Shaping a minibinder for the biofilm growth-associated repressor

The starting design is a helical minibinder of 93 residues that lays its first and third helices against the biofilm growth-associated repressor from Alphaproteobacteria.

Target: MSLPVLSPDMDEAEIDAMVSKATTAASFLKAISHEGRLMILCHLVSGEKTVTELEELLAARQAAVSQQLSRLRLEGLVVPRREGKAIYYRLADDKPRKMLECVYELFCKDDPA

Starting binder: SKQEELKERLENLIEAAEEFLEKFKEKPDIEEAVEFLEEAQELYEEVGEEYKAKKAEEGTEEDKKEVRFLRLMLAILELLIALFELIIFVLSQ

Co-folded model of the target and the binder:
């Protein structure tokens, strides 16, 4: 894992780009630092799901799941797709998936030690 | 200067945090993560005060570059705070 590097020779464009990247990364980390939202994202890695399916998987009420989905949608992490009367949610792109893998590896020891 | 002092403290914090993260898989330490969070929050407040003071008196292009750099420091500190909050959250599960 690498953190931002400060350089005294950064020009204005480099500074602005780093500010944007750091701000985007911080927003993502804040969005996943919630038990309900993290679990929703983890379940969506395997494919899109309806609110009802997420209720069952999380053993949570519809209102709570809908509230967390709304937050994730505002952060750009999930997108809805309507099919008939059902609404399915999926990960917006590969960034949530890659970030979830990174978080998981930080807390999962691959070696038996 | 005050800005150079704050920059040096942030660079030291980044270096220490990187060393912590490299060792994290082998020896996760929630108390050390809490210490990093507290230090980042304190520095964030101090950089924030300097940013506000410099922004209020910004006049030259050099002043604008200084203010822009302080903004970068704040963004990096917000990232570090979010990172350690996540680490603490996950370790508390």
């Amino acid at each position: 894992m690498s953190l931002p590097v400060l350089s005294p020779d950064m020009d204005e464009a480099e500074i602005d780009a780093m500010v944007s990247k750091a701000t985007t990364a911080a927003s993502f980390l804040k969005a996943i630092s919630h038990e309900g939202r993290l679990m929703i994202l983890c379940h969506l890695v395997s494919g899109e799901k309806t609110v009802t399916e997420l209720e069952e998987l999380l053993a949570a009420r519809q209102a709570a799941v809908s509230q967390q989905l709304s937050r994730l949608r505002l952060e750009g992490l999930v997108v809805p797709r309507r099919e008939g009367k059902a609404i399915y949610y999926r990960l917006a792109d590969d960034k949530p998936r890659k970030m979830l893998e990174c978080v998981y590896e930080l807390f999962c020891k691959d070696d038996p030690a | 200067s005050k800005q150079e002092e704050l920059k040096e403290r942030l660079e030291n914090l980044i270096e220490a945090a990187e060393e912590f993260l490299e060792k994290f898989k082998e020896k996760p330490d929630i108390e050390e993560a809490v210490e990093f969070l507290e230090e980042a929050q304190e520095l964030y407040e101090e950089v924030g005060e300097e940013y506000k003071a410099k922004k209020a008196e910004e006049g030259t292009e050099e002043d604008k570059k200084e203010v822009r750099f302080l903004r970068l420091m704040l963004a990096i500190l917000e990232l570090l705070i979010a990172l350690f909050e996540l680490i603490i959250f996950v370790l508390s599960q």

The binder's first helix meets the target's N-terminal loop at L3 and L6, and reaches L106 and F107. Its third runs along the target from E12 to E35. All structures and binding effects here come from calculation, not experiment.

Substituted residues are always the binder's, and their partners the target's. The parent is the best design so far.

Q: K65 grazes M10, I76 touches P4 and L6, and L79 touches P4, A22, A25 and A26. Will K65->Y + I76->V + L79->F let the binder engage the target more strongly?

A: Yes, more strongly, by prediction, and all three are kept. Y65 hydrogen-bonds to M10's backbone and touches I15, V76 only brushes A22, and F79 reaches L3, A25 and L29. Added nonpolar contact may outweigh a hydrogen bond and salt bridge lost elsewhere.

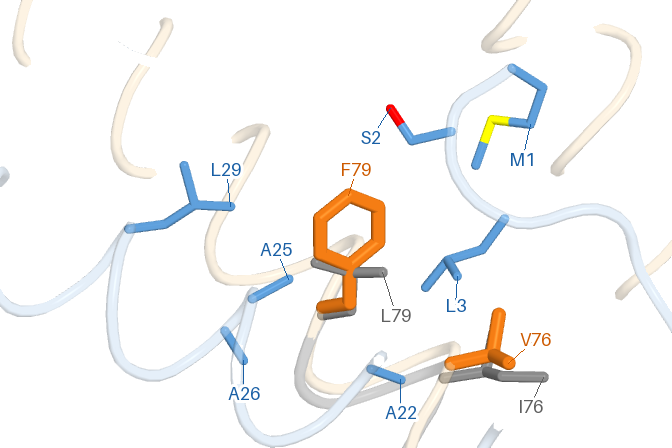
L79->F and I76->V near target L3, A25 and L29, with old side chains gray, new ones orange and target residues blue. Dashes in these pictures mark polar contacts in a single prediction; the text follows the consensus of the predictions, so the two can differ.

Q: L86 touches I32 and S33, and F89 touches S33, H34, E35 and L38. How does L86->F + F89->M look for binding?

A: Promising: predicted binding improves, and both are carried forward. M89 keeps only S33 and H34, but F86 adds L29, L38, V103 and F107. Filling that hydrophobic pocket is the likely gain.

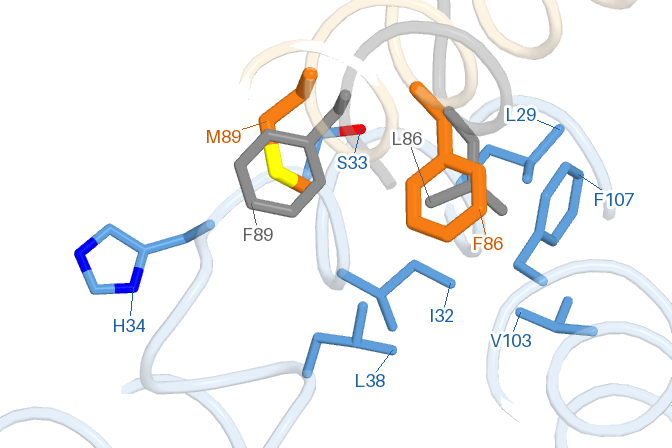
L86->F and F89->M beside target I32, H34, L38 and F107.

Q: Y65 bonds to M10, and F86 occupies the pocket. Would Y65->K + F86->H leave the binder binding any differently from the parent?

A: Yes, far more weakly in the model. K65 loses the bond. H86 gains one to S33 but gives up L38 and V103, suggesting that a polar ring suits this pocket poorly.

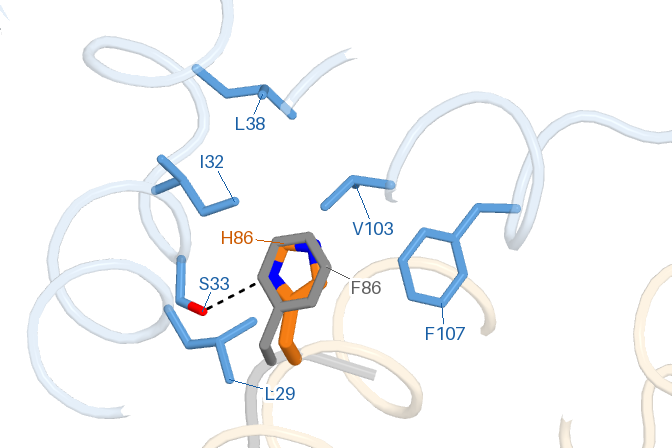
F86->H amid target S33, L38 and V103.

Q: A75 rests on V19, F86 in the pocket and I87 on F107. Will A75->Y + F86->W + I87->H strengthen engagement?

A: No, predicted binding is far weaker. No reliable bound arrangement emerges, so crowding by the larger rings is only a guess.

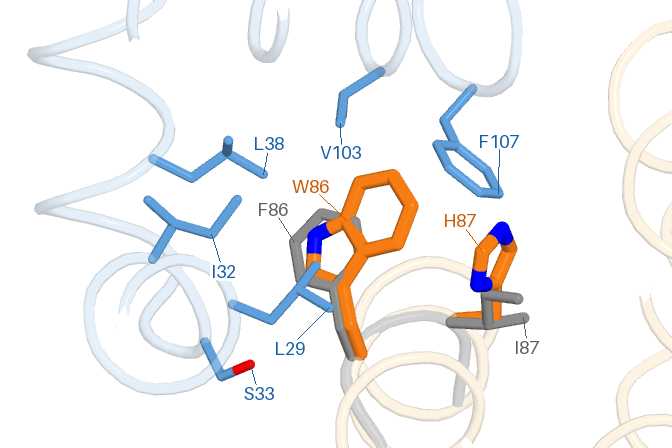
F86->W and I87->H laid onto the earlier design's pose, near target I32 and F107.

Q: K7 grazes P8, F79 spans L3, P4, A25, A26 and L29, and M89 touches S33 and H34. How does K7->I + F79->L + M89->A look?

A: Poor; computed binding deteriorates. I7 and A89 make no lasting contact, and L79 misses L3 and L29. Shorter side chains at 79 and 89 probably leave surface uncovered.

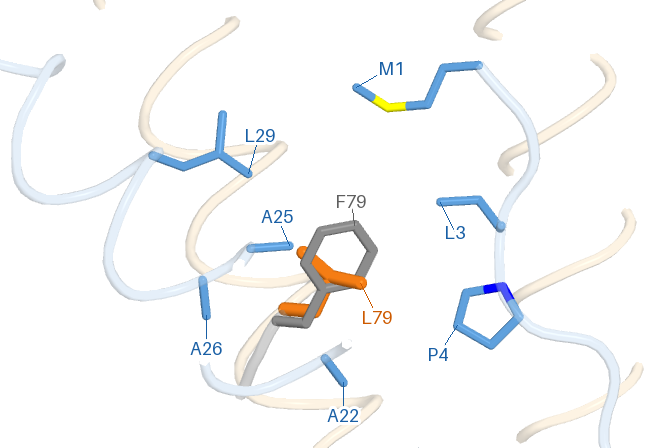
F79->L near target L3, A22 and L29.

Q: E18 touches L3, A82 faces A26, L29 and K30, and F86 fills the pocket. Would E18->F + A82->V + F86->V change binding?

A: Yes, it is predicted to be far weaker. The binder cannot be placed with confidence, so contacts offer no explanation, though valine may be too small for the pocket.

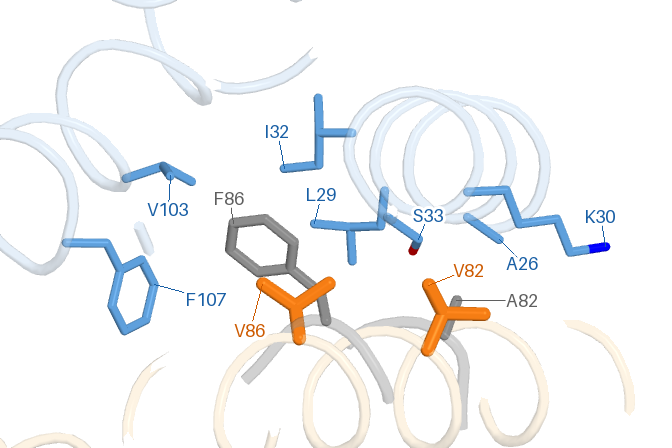
F86->V and A82->V with target A26, L29, I32 and F107.

Q: L10 touches L6, F24 touches L106 and F107, and L83 touches L29. Will L10->Q + F24->Y + L83->N tighten binding?

A: No, modelled binding weakens. Y24 finds no stable partner here. Q10 and N83 keep their neighbors, but polar amides against leucines may be costly.

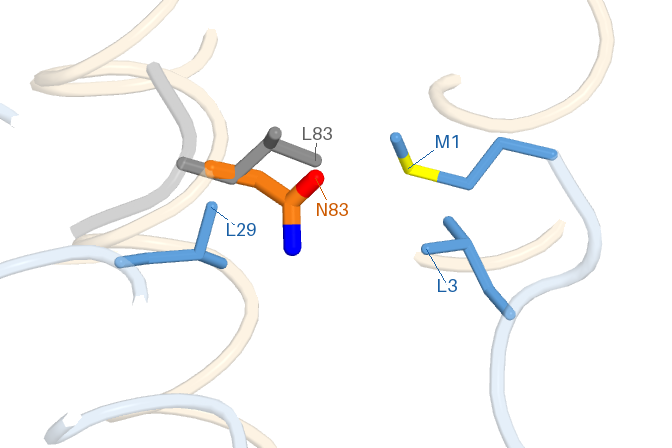
L83->N near target L3 and L29.

Q: Y65 holds M10 and I15, while Q93 skims E35. How does Y65->E + Q93->L look?

A: Unremarkable, with predicted binding about unchanged, so the parent stays. E65 loses contact, L93 settles against E35, and binder R68 regains a salt bridge with target E12. Either these changes offset each other or Y65 matters little.

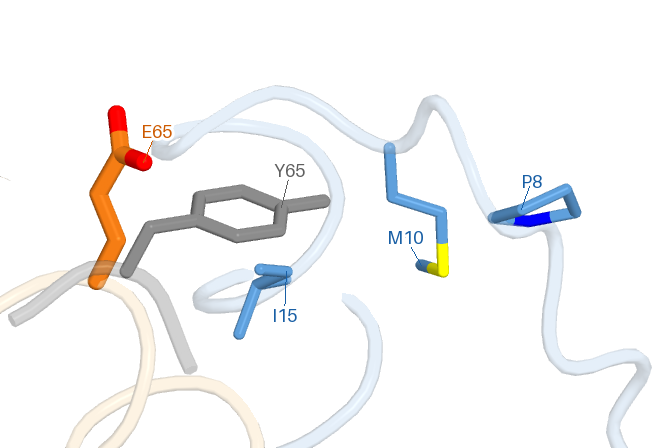
Y65->E near target M10 and I15.

Q: E11 brushes L6, L21 touches L3, and R71 grazes V19. Would E11->Q + L21->F + R71->E make a difference?

A: Essentially none is predicted, and none is kept. Q11 bonds to L6's backbone, F21 still touches L3, and E71 loses contact. These positions seem tolerant.

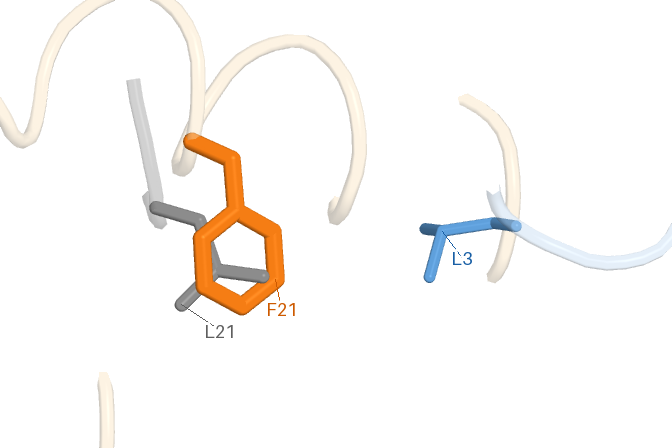
L21->F beside target L3.

Q: Y65 bonds to M10, and A82 sits against A26, L29 and K30. Will Y65->F + A82->R strengthen engagement?

A: No, the prediction is weaker. F65 touches E12 and I15 but lacks the bonding hydroxyl. R82 brings positive charge close to K30, making repulsion a plausible cause.

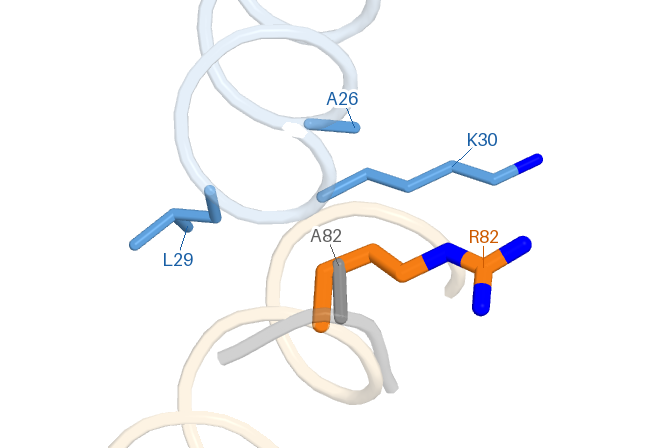
A82->R with target A26, L29 and K30.

Q: F24 lies against L106 and F107. How does F24->Y look on its own?

A: Promising: computed binding improves, and this variant becomes the parent. Y24 stays against F107 and hydrogen-bonds to its backbone, apparently anchoring this end. Binder L21 and L83 now reach F107 too, and binder V90 meets C108. The earlier loss with Y24 therefore probably came from its companion substitutions.

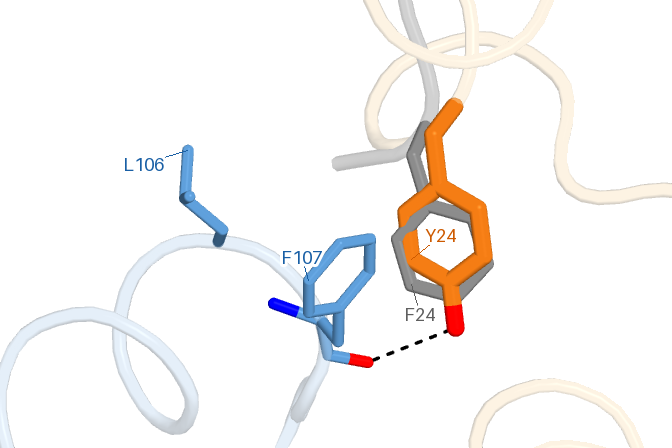
F24->Y beside target L106 and F107.

Q: E78 grazes A26, L80 touches L3, and I87 touches F107. Would E78->L + L80->M + I87->A alter binding?

A: Yes, it weakens in the model. L78 still only grazes A26, and M80 leaves L3. A87 still touches F107, but binder Y24 loses its bond there, perhaps because alanine gives less support.

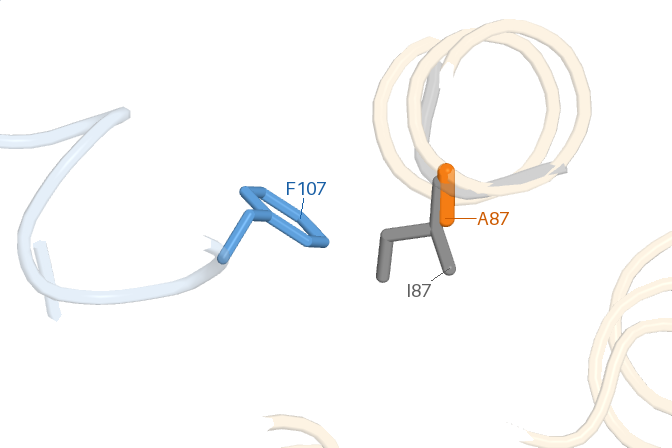
I87->A beside target F107.

Q: F69 touches I15. Will F69->Y make the binder hold more tightly?

A: No, about as tightly, by prediction, so it is not kept. Y69 retains I15 and bonds to S7's backbone. That bond may merely replace one with water.

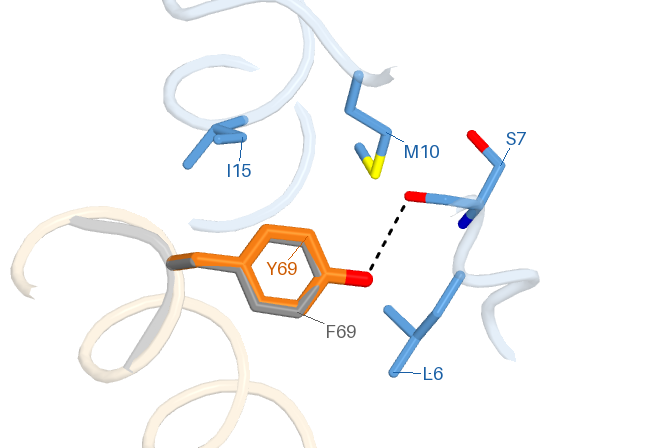
F69->Y near target S7 and I15.

Q: Q3 has no regular partner, Y65 bonds to M10, and F86 fills the pocket. How does Q3->K + Y65->K + F86->I look?

A: Very poor; predicted binding falls sharply. Neither lysine engages, I86 misses L38, V103 and F107, and binder Y24 loses its bond. Hydrophobicity without reach seems insufficient at 86.

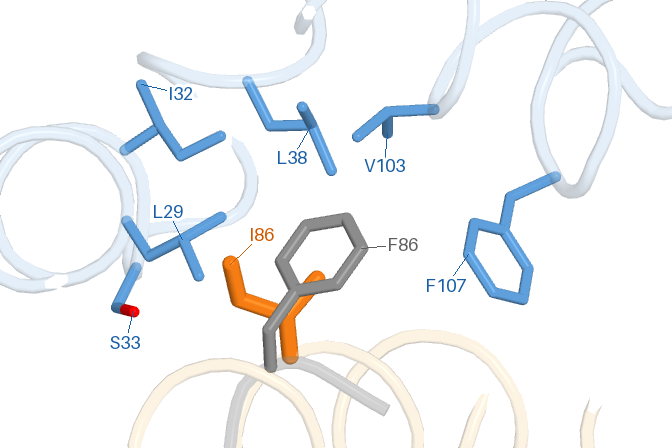
F86->I amid target I32, L38, V103 and F107.

Q: E18 touches L3, and R71 skims V19. Would E18->Q + R71->V shift binding?

A: Essentially not, in the calculation, and the parent stays. Q18 bonds to the backbones of M1 and L3, and V71 rests on V19. The contacts do not explain why this brings no gain.

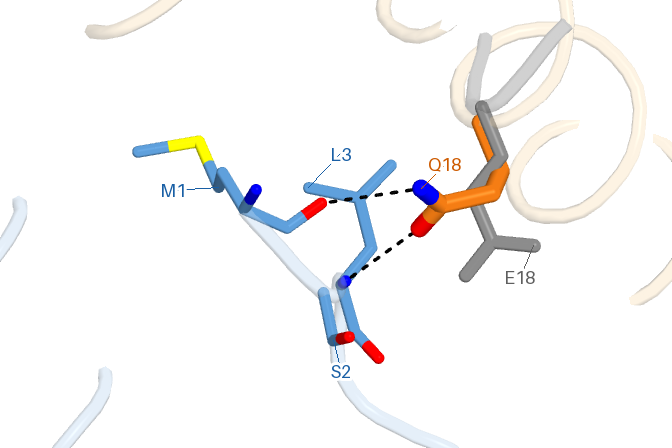
E18->Q near target M1 and L3.

Q: E18 touches L3, and F79 spans L3, P4, A22, A25 and L29. Will E18->M + F79->I strengthen engagement?

A: No, predicted binding weakens. M18 of the binder only brushes M1 and L3, while I79 reaches just A22, A25 and A26. Like leucine, it seems too short to bridge L3 and L29.

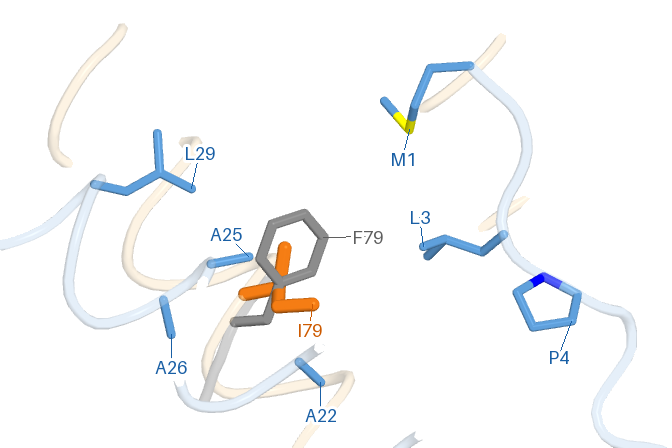
F79->I with target L3, A22, A25 and L29.

Q: I14 touches L3 and L6, F79 bridges L3 and L29, and F86 fills the pocket. How does I14->L + F79->G + F86->Y look?

A: Very poor; modelled binding deteriorates greatly. L14 keeps both partners, G79 merely skims A26 and L29, and Y86 stays in the pocket but loses L29. Glycine probably leaves a gap and loosens the helix, so tyrosine's share is uncertain.

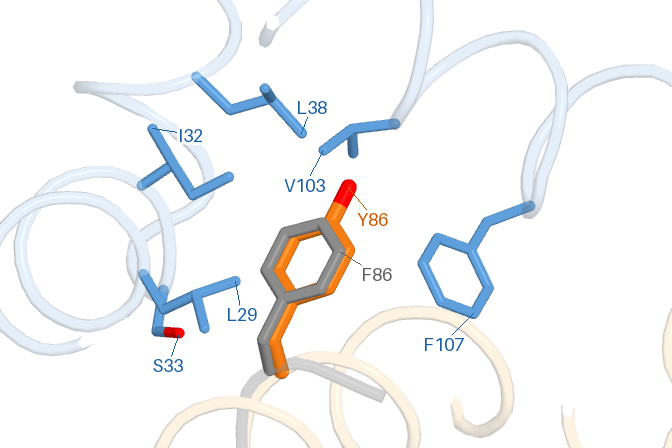
F86->Y amid target L29, I32, L38 and F107.

Q: E18 touches L3, V76 touches P4, and A82 faces A26, L29 and K30. Would E18->R + V76->I + A82->L change binding?

A: Yes, it is computed to be weaker. R18 only grazes the N-terminal loop, I76 adds L6, and L82 keeps alanine's partners. Binder F79 loses P4 and A22 and binder Y24 its bond, suggesting that added bulk shifts the helices.

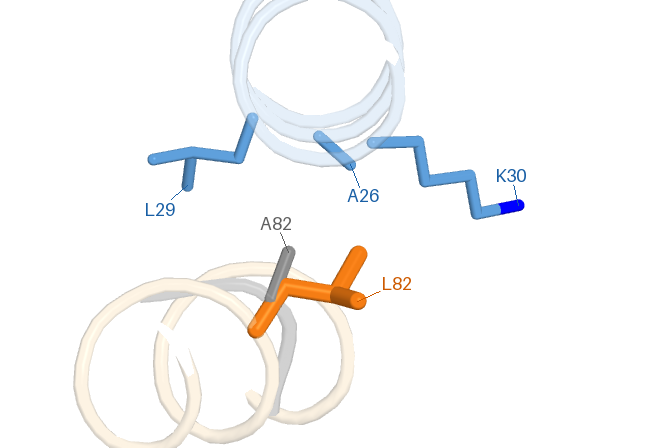
A82->L with target A26, L29 and K30.

The best design overall carries F24->Y + K65->Y + I76->V + L79->F + L86->F + F89->M, and is predicted to bind far better than the start, with a confidently modelled interface.

Final binder: SKQEELKERLENLIEAAEEFLEKYKEKPDIEEAVEFLEEAQELYEEVGEEYKAKKAEEGTEEDKYEVRFLRLMLAVLEFLIALFEFIIMVLSQ

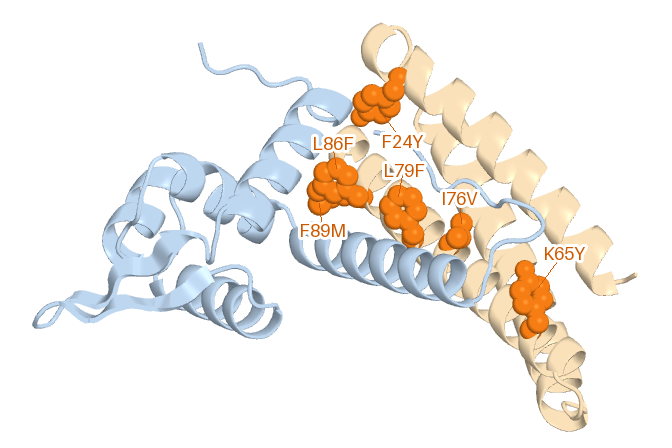
The final complex, with the target pale blue, the binder pale orange and side chains that differ from the start as orange spheres.

The predictions favor a hydrophobic binder face built around aromatic rings. Phenylalanine at binder 86 fills the pocket of target L29, I32, L38, V103 and F107, and phenylalanine at 79 bridges target L3 and L29. Tyrosine at 24, the only gain isolated as a single substitution, bonds to the backbone of target F107. Around these, the predictions favor a small alanine at binder 82 and nonpolar residues at 10, 80, 83, 87 and 89, while 21, 65, 69 and 71 allow some variation.

They argue against smaller or more polar residues at 79 and 86, tryptophan at 86, and bulk or positive charge opposite target K30, although each was tried only alongside other changes. Extra hydrogen bonds to the target's N-terminal loop bring no clear predicted benefit.